# Shaping a nanobody against a CARD domain-containing protein

The target is a CARD domain-containing protein from Hyloidea, possibly just one domain of it.

Target sequence: MADKLEDIRPELVKCCSEALILELLDDLRRQKILSKLEVESITQASTLRAEKCRQLINTVIGKGNYSCNVLLQKIREKDPALSENLGLTV

Starting nanobody, numbered sequentially along the chain: QVQLQESGGGLVQAGGSLRLSCAASGRTSSISMMGWFRKAPGKEREFVAAIRLSDDNTYYADSVKGRFAFSRDNAKNTVYLQMNSLKPEDTAVYYCVALVRNADPSGDISDEEYWGQGTQVTVSS

A model of the two together, with the target as the first chain:
Amino acid sequence: MADKLEDIRPELVKCCSEALILELLDDLRRQKILSKLEVESITQASTLRAEKCRQLINTVIGKGNYSCNVLLQKIREKDPALSENLGLTV
Amino acid sequence: QVQLQESGGGLVQAGGSLRLSCAASGRTSSISMMGWFRKAPGKEREFVAAIRLSDDNTYYADSVKGRFAFSRDNAKNTVYLQMNSLKPEDTAVYYCVALVRNADPSGDISDEEYWGQGTQVTVSS
Repeated sequence: MADKLEDIRPELVKCCSEALILELLDDLRRQKILSKLEVESITQASTLRAEKCRQLINTVIGKGNYSCNVLLQKIREKDPALSENLGLTV
Repeated sequence: QVQLQESGGGLVQAGGSLRLSCAASGRTSSISMMGWFRKAPGKEREFVAAIRLSDDNTYYADSVKGRFAFSRDNAKNTVYLQMNSLKPEDTAVYYCVALVRNADPSGDISDEEYWGQGTQVTVSS
């Protein structure tokens, strides 16, 4: 799962909307994959959407394979079109 | 299993400086990230700054960027927040936070937050 997330990271950073990033952060916080400190570090430290997305992905990769799978599953649920373009639906 | 002791708060005039310290004890080798939040009366607790200990990358809220600076002393398990050009709106209780990394049986990382007791910073006009 970490390998898959690393493979799609460039395209995900390019394509992931601000709204999707915020929804993913909320969900991962609710599931206690991300801490309050991590969520705030991602959202508050940069105004650049791509940097927020990059930091989100990098942080989740550092958590391990279960956390990566949760992130991939949340992307499939929240943005089916993006998921299809990234090859996540099959 | 991590205790955090803040110090360095106090009263200062606008435009002045303070240096906050946060000393960690306990399972300090498992700390992955440290940071500061602040709580002003009538406001929600807000993020101020953070440092990731693996690479020393620092993150700052826009409201403090360029005025506040993080540093640390690994030998003493202590982080510092240098607060320059202080404004009355910086008045708050400042809390140190640490993330402690725990490995679980699945091989994933489970992070736990530890909070200090807080130190008062008061900036008068």

All structures and binding outcomes here are computed predictions rather than measurements.

## CDR3 and the surface around target Leu37

Q: What do Asp108→Asn and Glu113→Phe, both in the nanobody's CDR3, do to the starting design?

A: The mutant comes out far behind in the prediction. Asp108 had hydrogen-bonded to the backbone of target Asn65, Tyr66 and Ser67, and Glu113 to that of target Lys36 and Leu37. The mutant cannot be placed reliably, so its contacts are unknown.

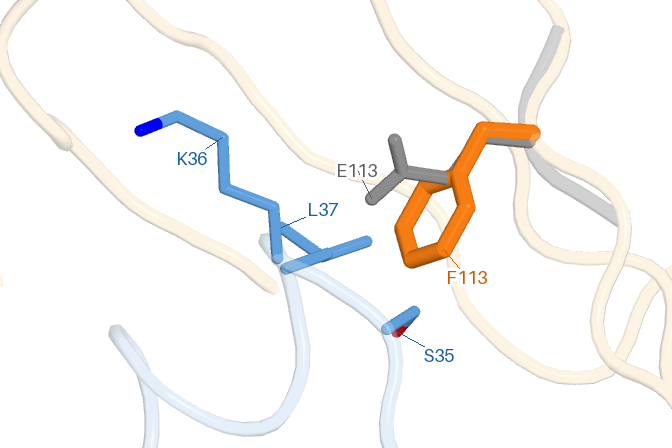
Glu113→Phe overlaid on the earlier pose, with the old side chain gray, the new one orange, and target Ser35, Lys36 and Leu37 blue. In every panel, a dashed line is a polar contact in that particular model; only those that persist from model to model count as bonds in the text.

Q: How about Gly35→Leu in CDR1 with Ile109→Val in CDR3?

A: The predicted effect is negative. Leu35 only grazes target Ser41, and the nanobody shifts. Val109 still rests against target Lys63 but lacks isoleucine's backbone hydrogen bond to it.

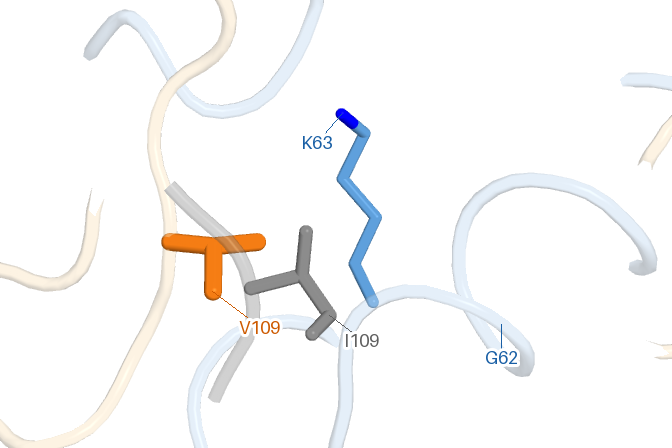
Ile109→Val beside target Gly62 and Lys63.

Q: What if Gly35→Ala accompanies Val97→Ile in CDR3?

A: This pair comes out behind. The larger Ile97 reaches target Leu37, but the nanobody's framework residues Phe37 and Phe47 lose packing on target Lys36, Leu37 and Glu40, which may outweigh the gain.

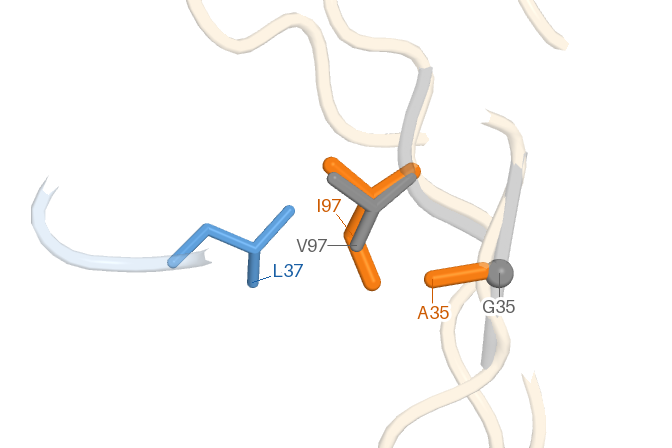
Val97→Ile and Gly35→Ala near target Leu37, with the old binder overlaid on the new pose.

Q: How does Tyr59→His in CDR2 fare with Asp108→Ser?

A: It falls behind the starting design. His59 touches target Ala45 but no longer Ser41. Ser108 loses aspartate's hydrogen bonds, plausibly because a short, neutral side chain holds backbone amides less well.

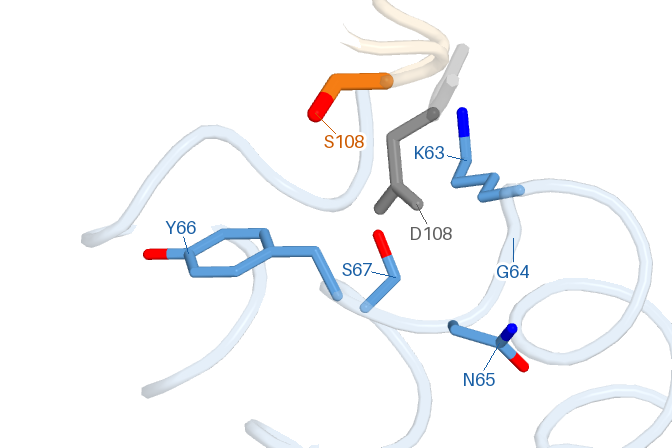
Asp108→Ser beside target Lys63 through Ser67.

Q: What follows from Tyr59→Ser with Leu99→Asp in CDR3?

A: The mutant comes out ahead in the prediction and becomes the running best. Where leucine only packed, Asp99 hydrogen-bonds to target Ser35, apparently worth the nearby negative charge of target Glu38. Ser59 sits against target Gln44 and Ala45, and binder Glu113 gains salt bridges to target Arg29 and Lys36.

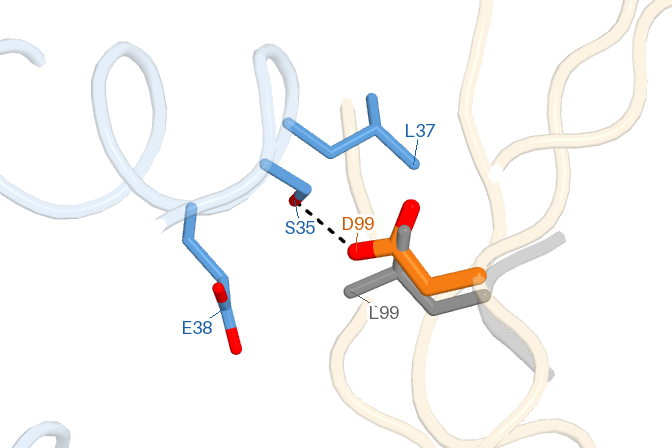
Leu99→Asp with target Ser35, Leu37 and Glu38.

Q: On that new background, what does Gly35→Phe do?

A: The prediction is about level, and glycine stays. Phe35 packs against target Leu37 and Glu38, but the pose shifts and other packing is lost, suggesting an even trade. Bulk alone therefore seems not to explain the earlier results at this position.

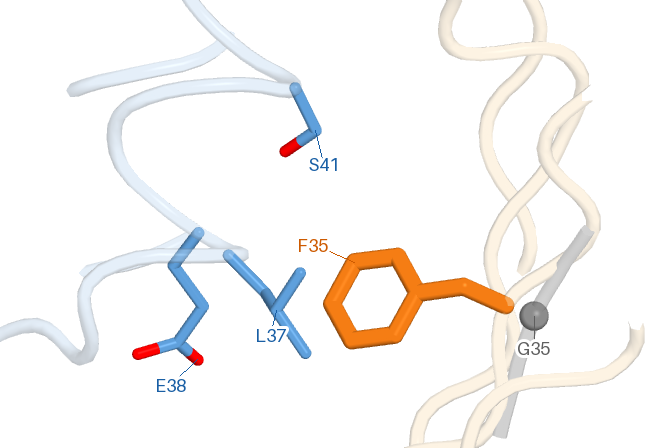
Gly35→Phe near target Leu37, Glu38 and Ser41, with the old binder overlaid on the new pose.

Q: What about Val97→Pro with Asp108→Asn?

A: The predicted effect is negative. Pro97 keeps contact with target Leu37, while neutral Asn108 merely brushes the stretch that aspartate had hydrogen-bonded. The lost charge may matter, though proline could also strain the backbone.

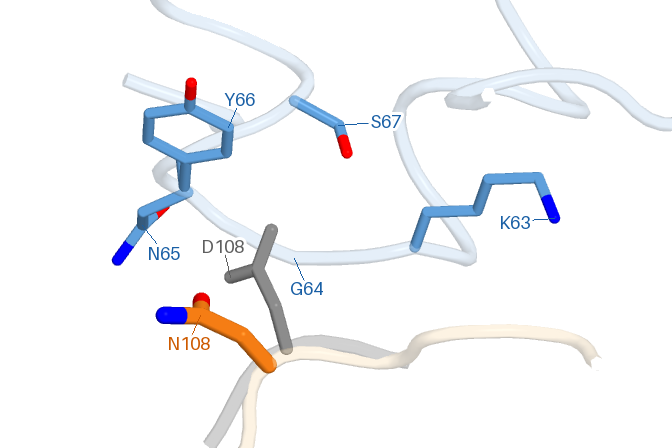
Asp108→Asn beside target Lys63 through Ser67.

Q: And Asp108→Ser together with Ile109→Lys?

A: This mutant trails the running best. Ser108 retains only packing against target Tyr66. Lys109 lets go of target Lys63, perhaps because the two positive charges repel.

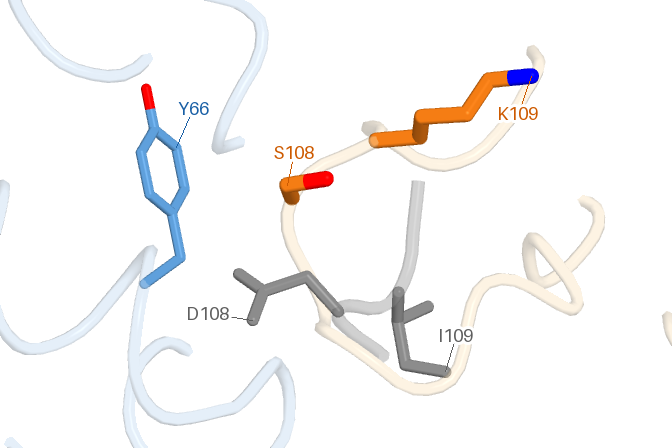
Asp108→Ser and Ile109→Lys near target Tyr66, with the old binder overlaid on the new pose.

## The CDR loops along the target's helices

Q: What happens with Asn57→Leu in CDR2 and Asp111→Glu in CDR3?

A: The predicted effect is positive, and both join the running best. Leu57 packs against target Ala45, which asparagine hardly reached. Glu111 preserves the salt bridge to target Lys63, and binder Arg52 gains a hydrogen bond to target Gln55. Either mutation could be responsible.

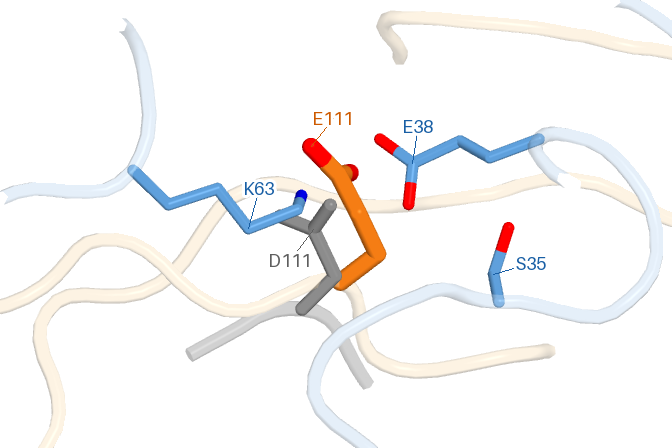
Asp111→Glu with target Ser35, Glu38 and Lys63.

Q: Does Asp99→Glu change the prediction?

A: Hardly, so aspartate stays. The longer acid keeps the hydrogen bond to target Ser35 and adds one to the backbone of target Leu37, in a different pose. Either acid seems to suit this spot.

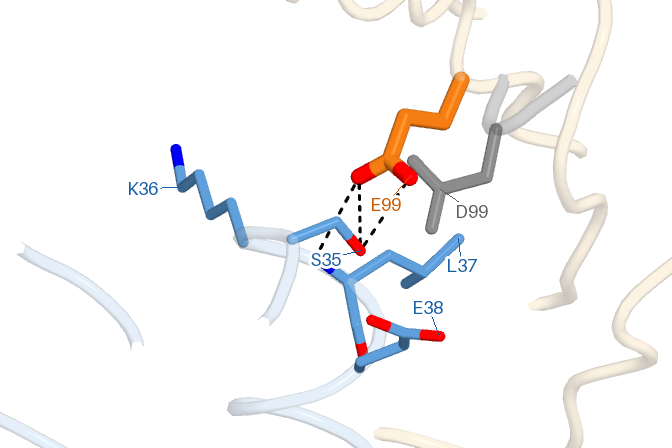
Asp99→Glu beside target Ser35 through Glu38.

Q: How do Leu57→Ser and Asp99→Gln fare?

A: They come out far behind. Ser57 loses contact with target Ala45. Gln99 hydrogen-bonds to target Ser35 and Glu38, but neither it nor binder Val97 now packs against target Leu37. Lost nonpolar contact at both sites may explain the drop.

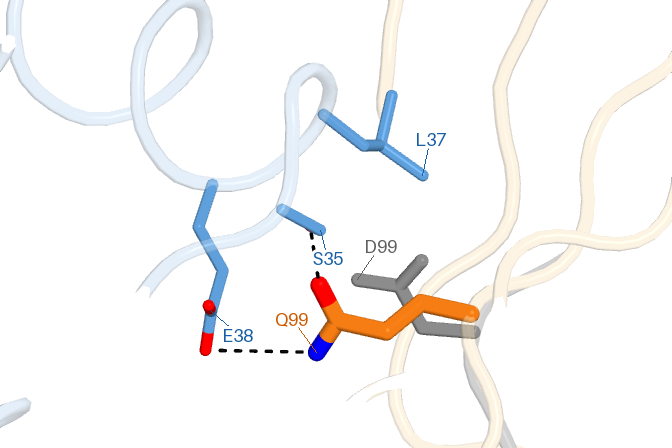
Asp99→Gln with target Ser35, Leu37 and Glu38.

Q: What if Asp99→Glu comes with Pro105→Tyr in CDR3?

A: The result is roughly a tie, and neither is kept. Glu99 again bonds to target Ser35 and Leu37 in a different pose. Position 105 makes no lasting target contact with either side chain.

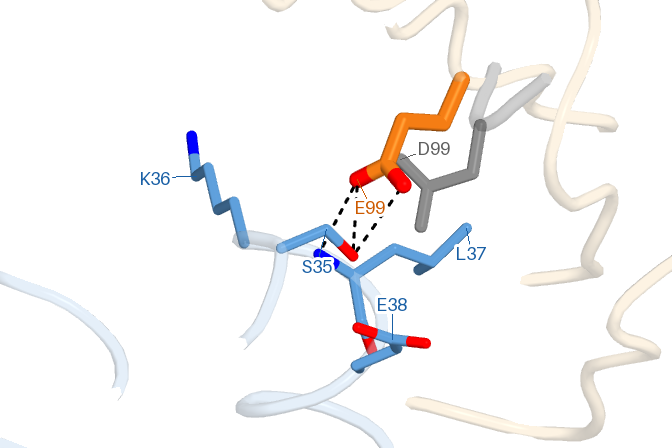
Asp99→Glu with target Ser35, Lys36, Leu37 and Glu38.

Q: What does Met34→Tyr in CDR1 do?

A: Its predicted effect is negative. Both residues only skim target Leu37, so direct contacts do not explain this. The pose shifts, possibly because the ring disturbs the nanobody's own packing.

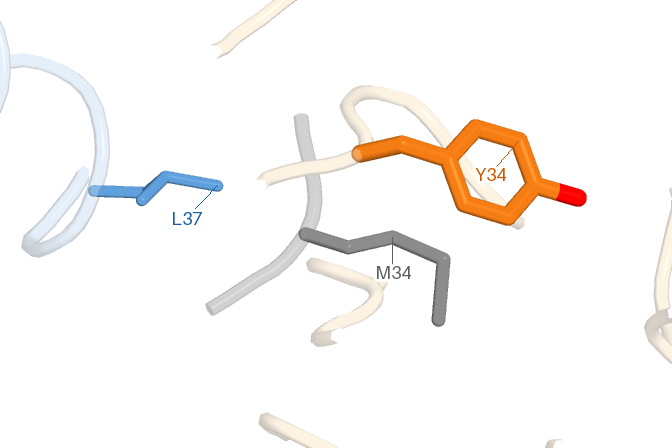
Met34→Tyr near target Leu37.

Q: What happens when Ser59→Tyr restores the starting residue?

A: The mutant comes out behind. Tyrosine replaces serine's hydrogen bond to target Ser41 with packing, and binder Leu57 loses target Ala45. A small polar residue seems to leave its neighbours more room.

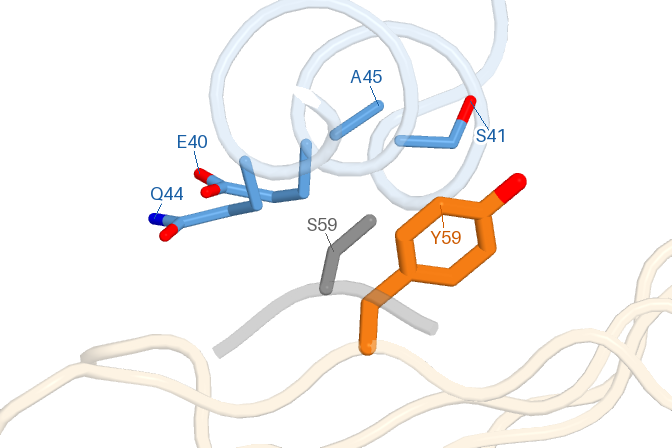
Ser59→Tyr with target Glu40, Ser41, Gln44 and Ala45.

Q: And when Asp99→Leu does the same?

A: It too falls behind. The hydrogen bond to target Ser35 disappears, as do binder Glu113's salt bridges. Although packing around target Leu37 grows, an acid appears to serve this position better.

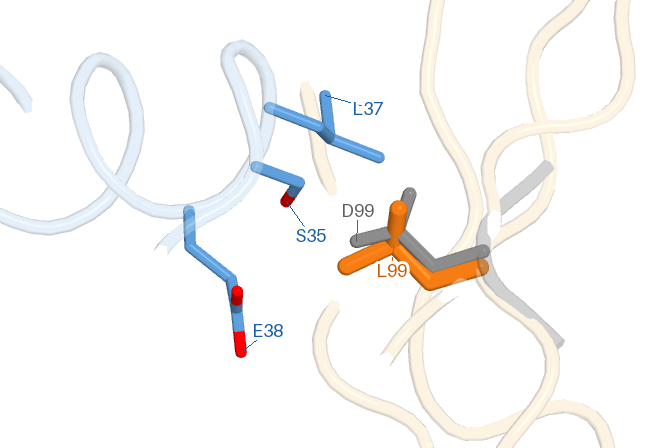
Asp99→Leu with target Ser35, Leu37 and Glu38.

## The charged side chains of the interface

Q: What is the effect of Glu113→Tyr?

A: The mutant comes out ahead in the prediction and is the new running best. Tyr113 gives up salt bridges to target Arg29 and Lys36, instead packing against target Lys36 and Leu37 and hydrogen-bonding to target Glu40. The pose shifts. A ring tipped with a hydroxyl plausibly suits this partly nonpolar, partly charged patch.

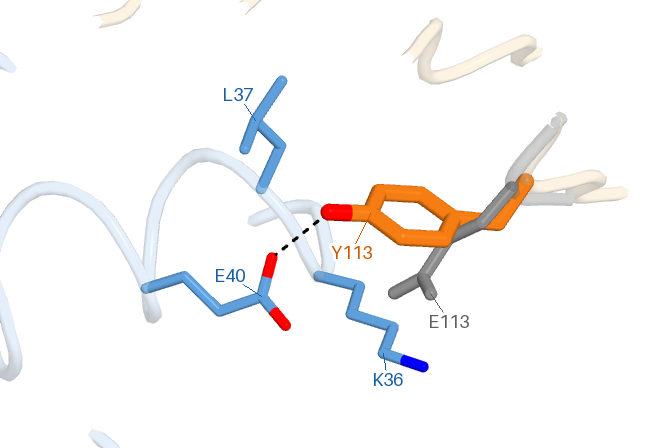
Glu113→Tyr near target Lys36, Leu37 and Glu40, with the old binder overlaid on the new pose.

Q: How does Asp99→Leu fare alongside Arg101→Lys in CDR3?

A: The predicted effect is strongly negative, and no dependable pose emerges. Asp99 had been hydrogen-bonding to target Ser35 and the backbone of target Lys36 and Leu37, which leucine's side chain cannot do. Arg101's bond to the backbone of target Lys32 may also matter.

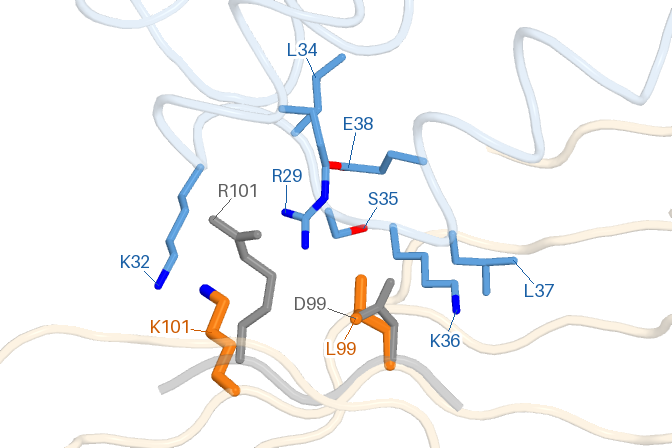
Arg101→Lys and Asp99→Leu overlaid on the earlier pose, near target Arg29, Lys32 and Leu34 through Glu38.

Q: What about Glu111→Val?

A: It lands far behind. In the running best, Glu111 forms a salt bridge with target Arg29 and leans on target Lys32. Valine does neither and the pose shifts, suggesting that the acid helps anchor CDR3.

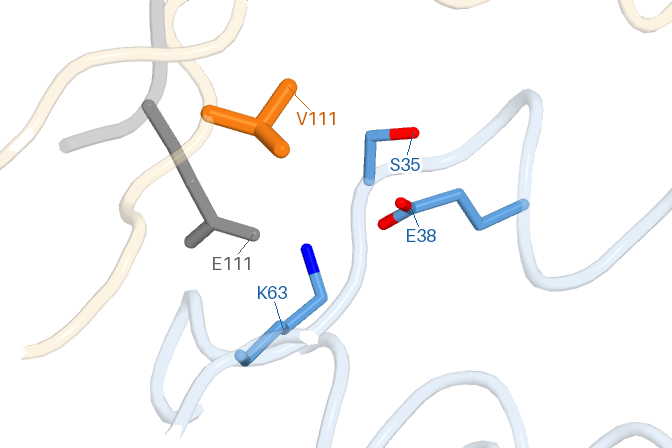
Glu111→Val near target Ser35, Glu38 and Lys63, with the old binder overlaid on the new pose.

Q: What comes of Arg52→Asn in CDR2 with Ile109→Leu?

A: The pair comes out far behind in the prediction. Leu109 keeps isoleucine's contacts with target Lys32. Asn52 trades a salt bridge to target Glu38 for a hydrogen bond and no longer reaches target Thr59 or Gly62, making it the likelier cause.

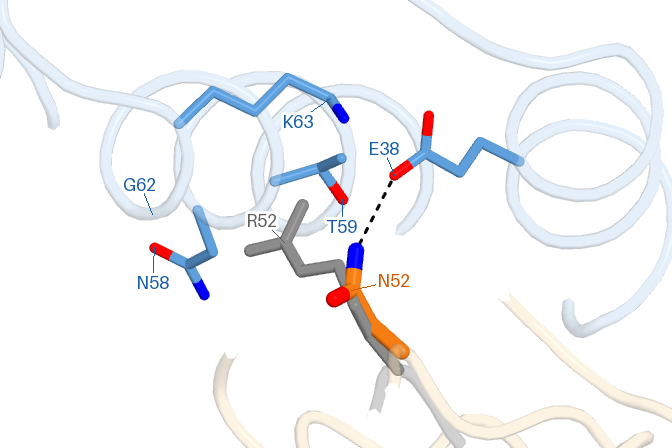
Arg52→Asn with target Glu38, Asn58, Thr59, Gly62 and Lys63.

## The whole interface

The best design carries Asn57→Leu, Tyr59→Ser, Leu99→Asp, Asp111→Glu and Glu113→Tyr. It comes out far ahead of the start in the prediction, with a confidently modelled interface.

Final sequence: QVQLQESGGGLVQAGGSLRLSCAASGRTSSISMMGWFRKAPGKEREFVAAIRLSDDLTSYADSVKGRFAFSRDNAKNTVYLQMNSLKPEDTAVYYCVADVRNADPSGDISEEYYWGQGTQVTVSS

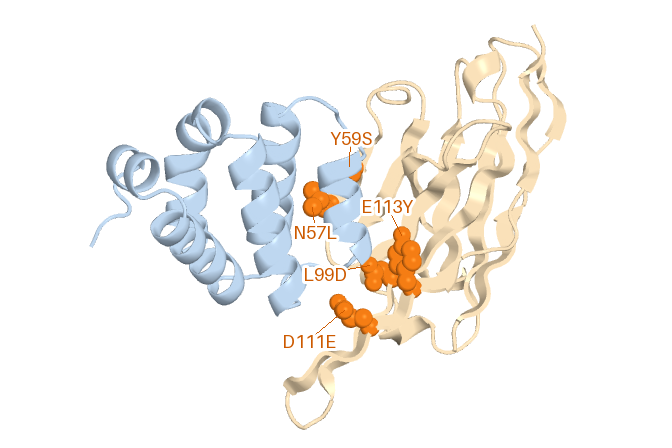
The final complex, with the target pale blue, the binder pale orange and the mutated side chains as orange spheres.

The predictions favor surrounding target Leu37 with nonpolar surface, here from binder Met33, Ala50, Val97 and the ring of Tyr113, whose hydroxyl can reach target Glu40. Framework Phe37 and Phe47 cover the same helix. In CDR3, they favor an acid at 99 for target Ser35 and the adjoining backbone, and another at 111 for target Arg29. In CDR2, they favor a small polar residue at 59 and, on evidence from paired mutations only, a long positive side chain at 52 and a nonpolar one at 57.

The changes to avoid in these predictions are swapping the acids at binder 99 or 111 for nonpolar residues, and placing tyrosine at 34 or 59. Replacing binder Asp108 also looks risky, though it is never mutated alone and makes no steady contact in the final pose.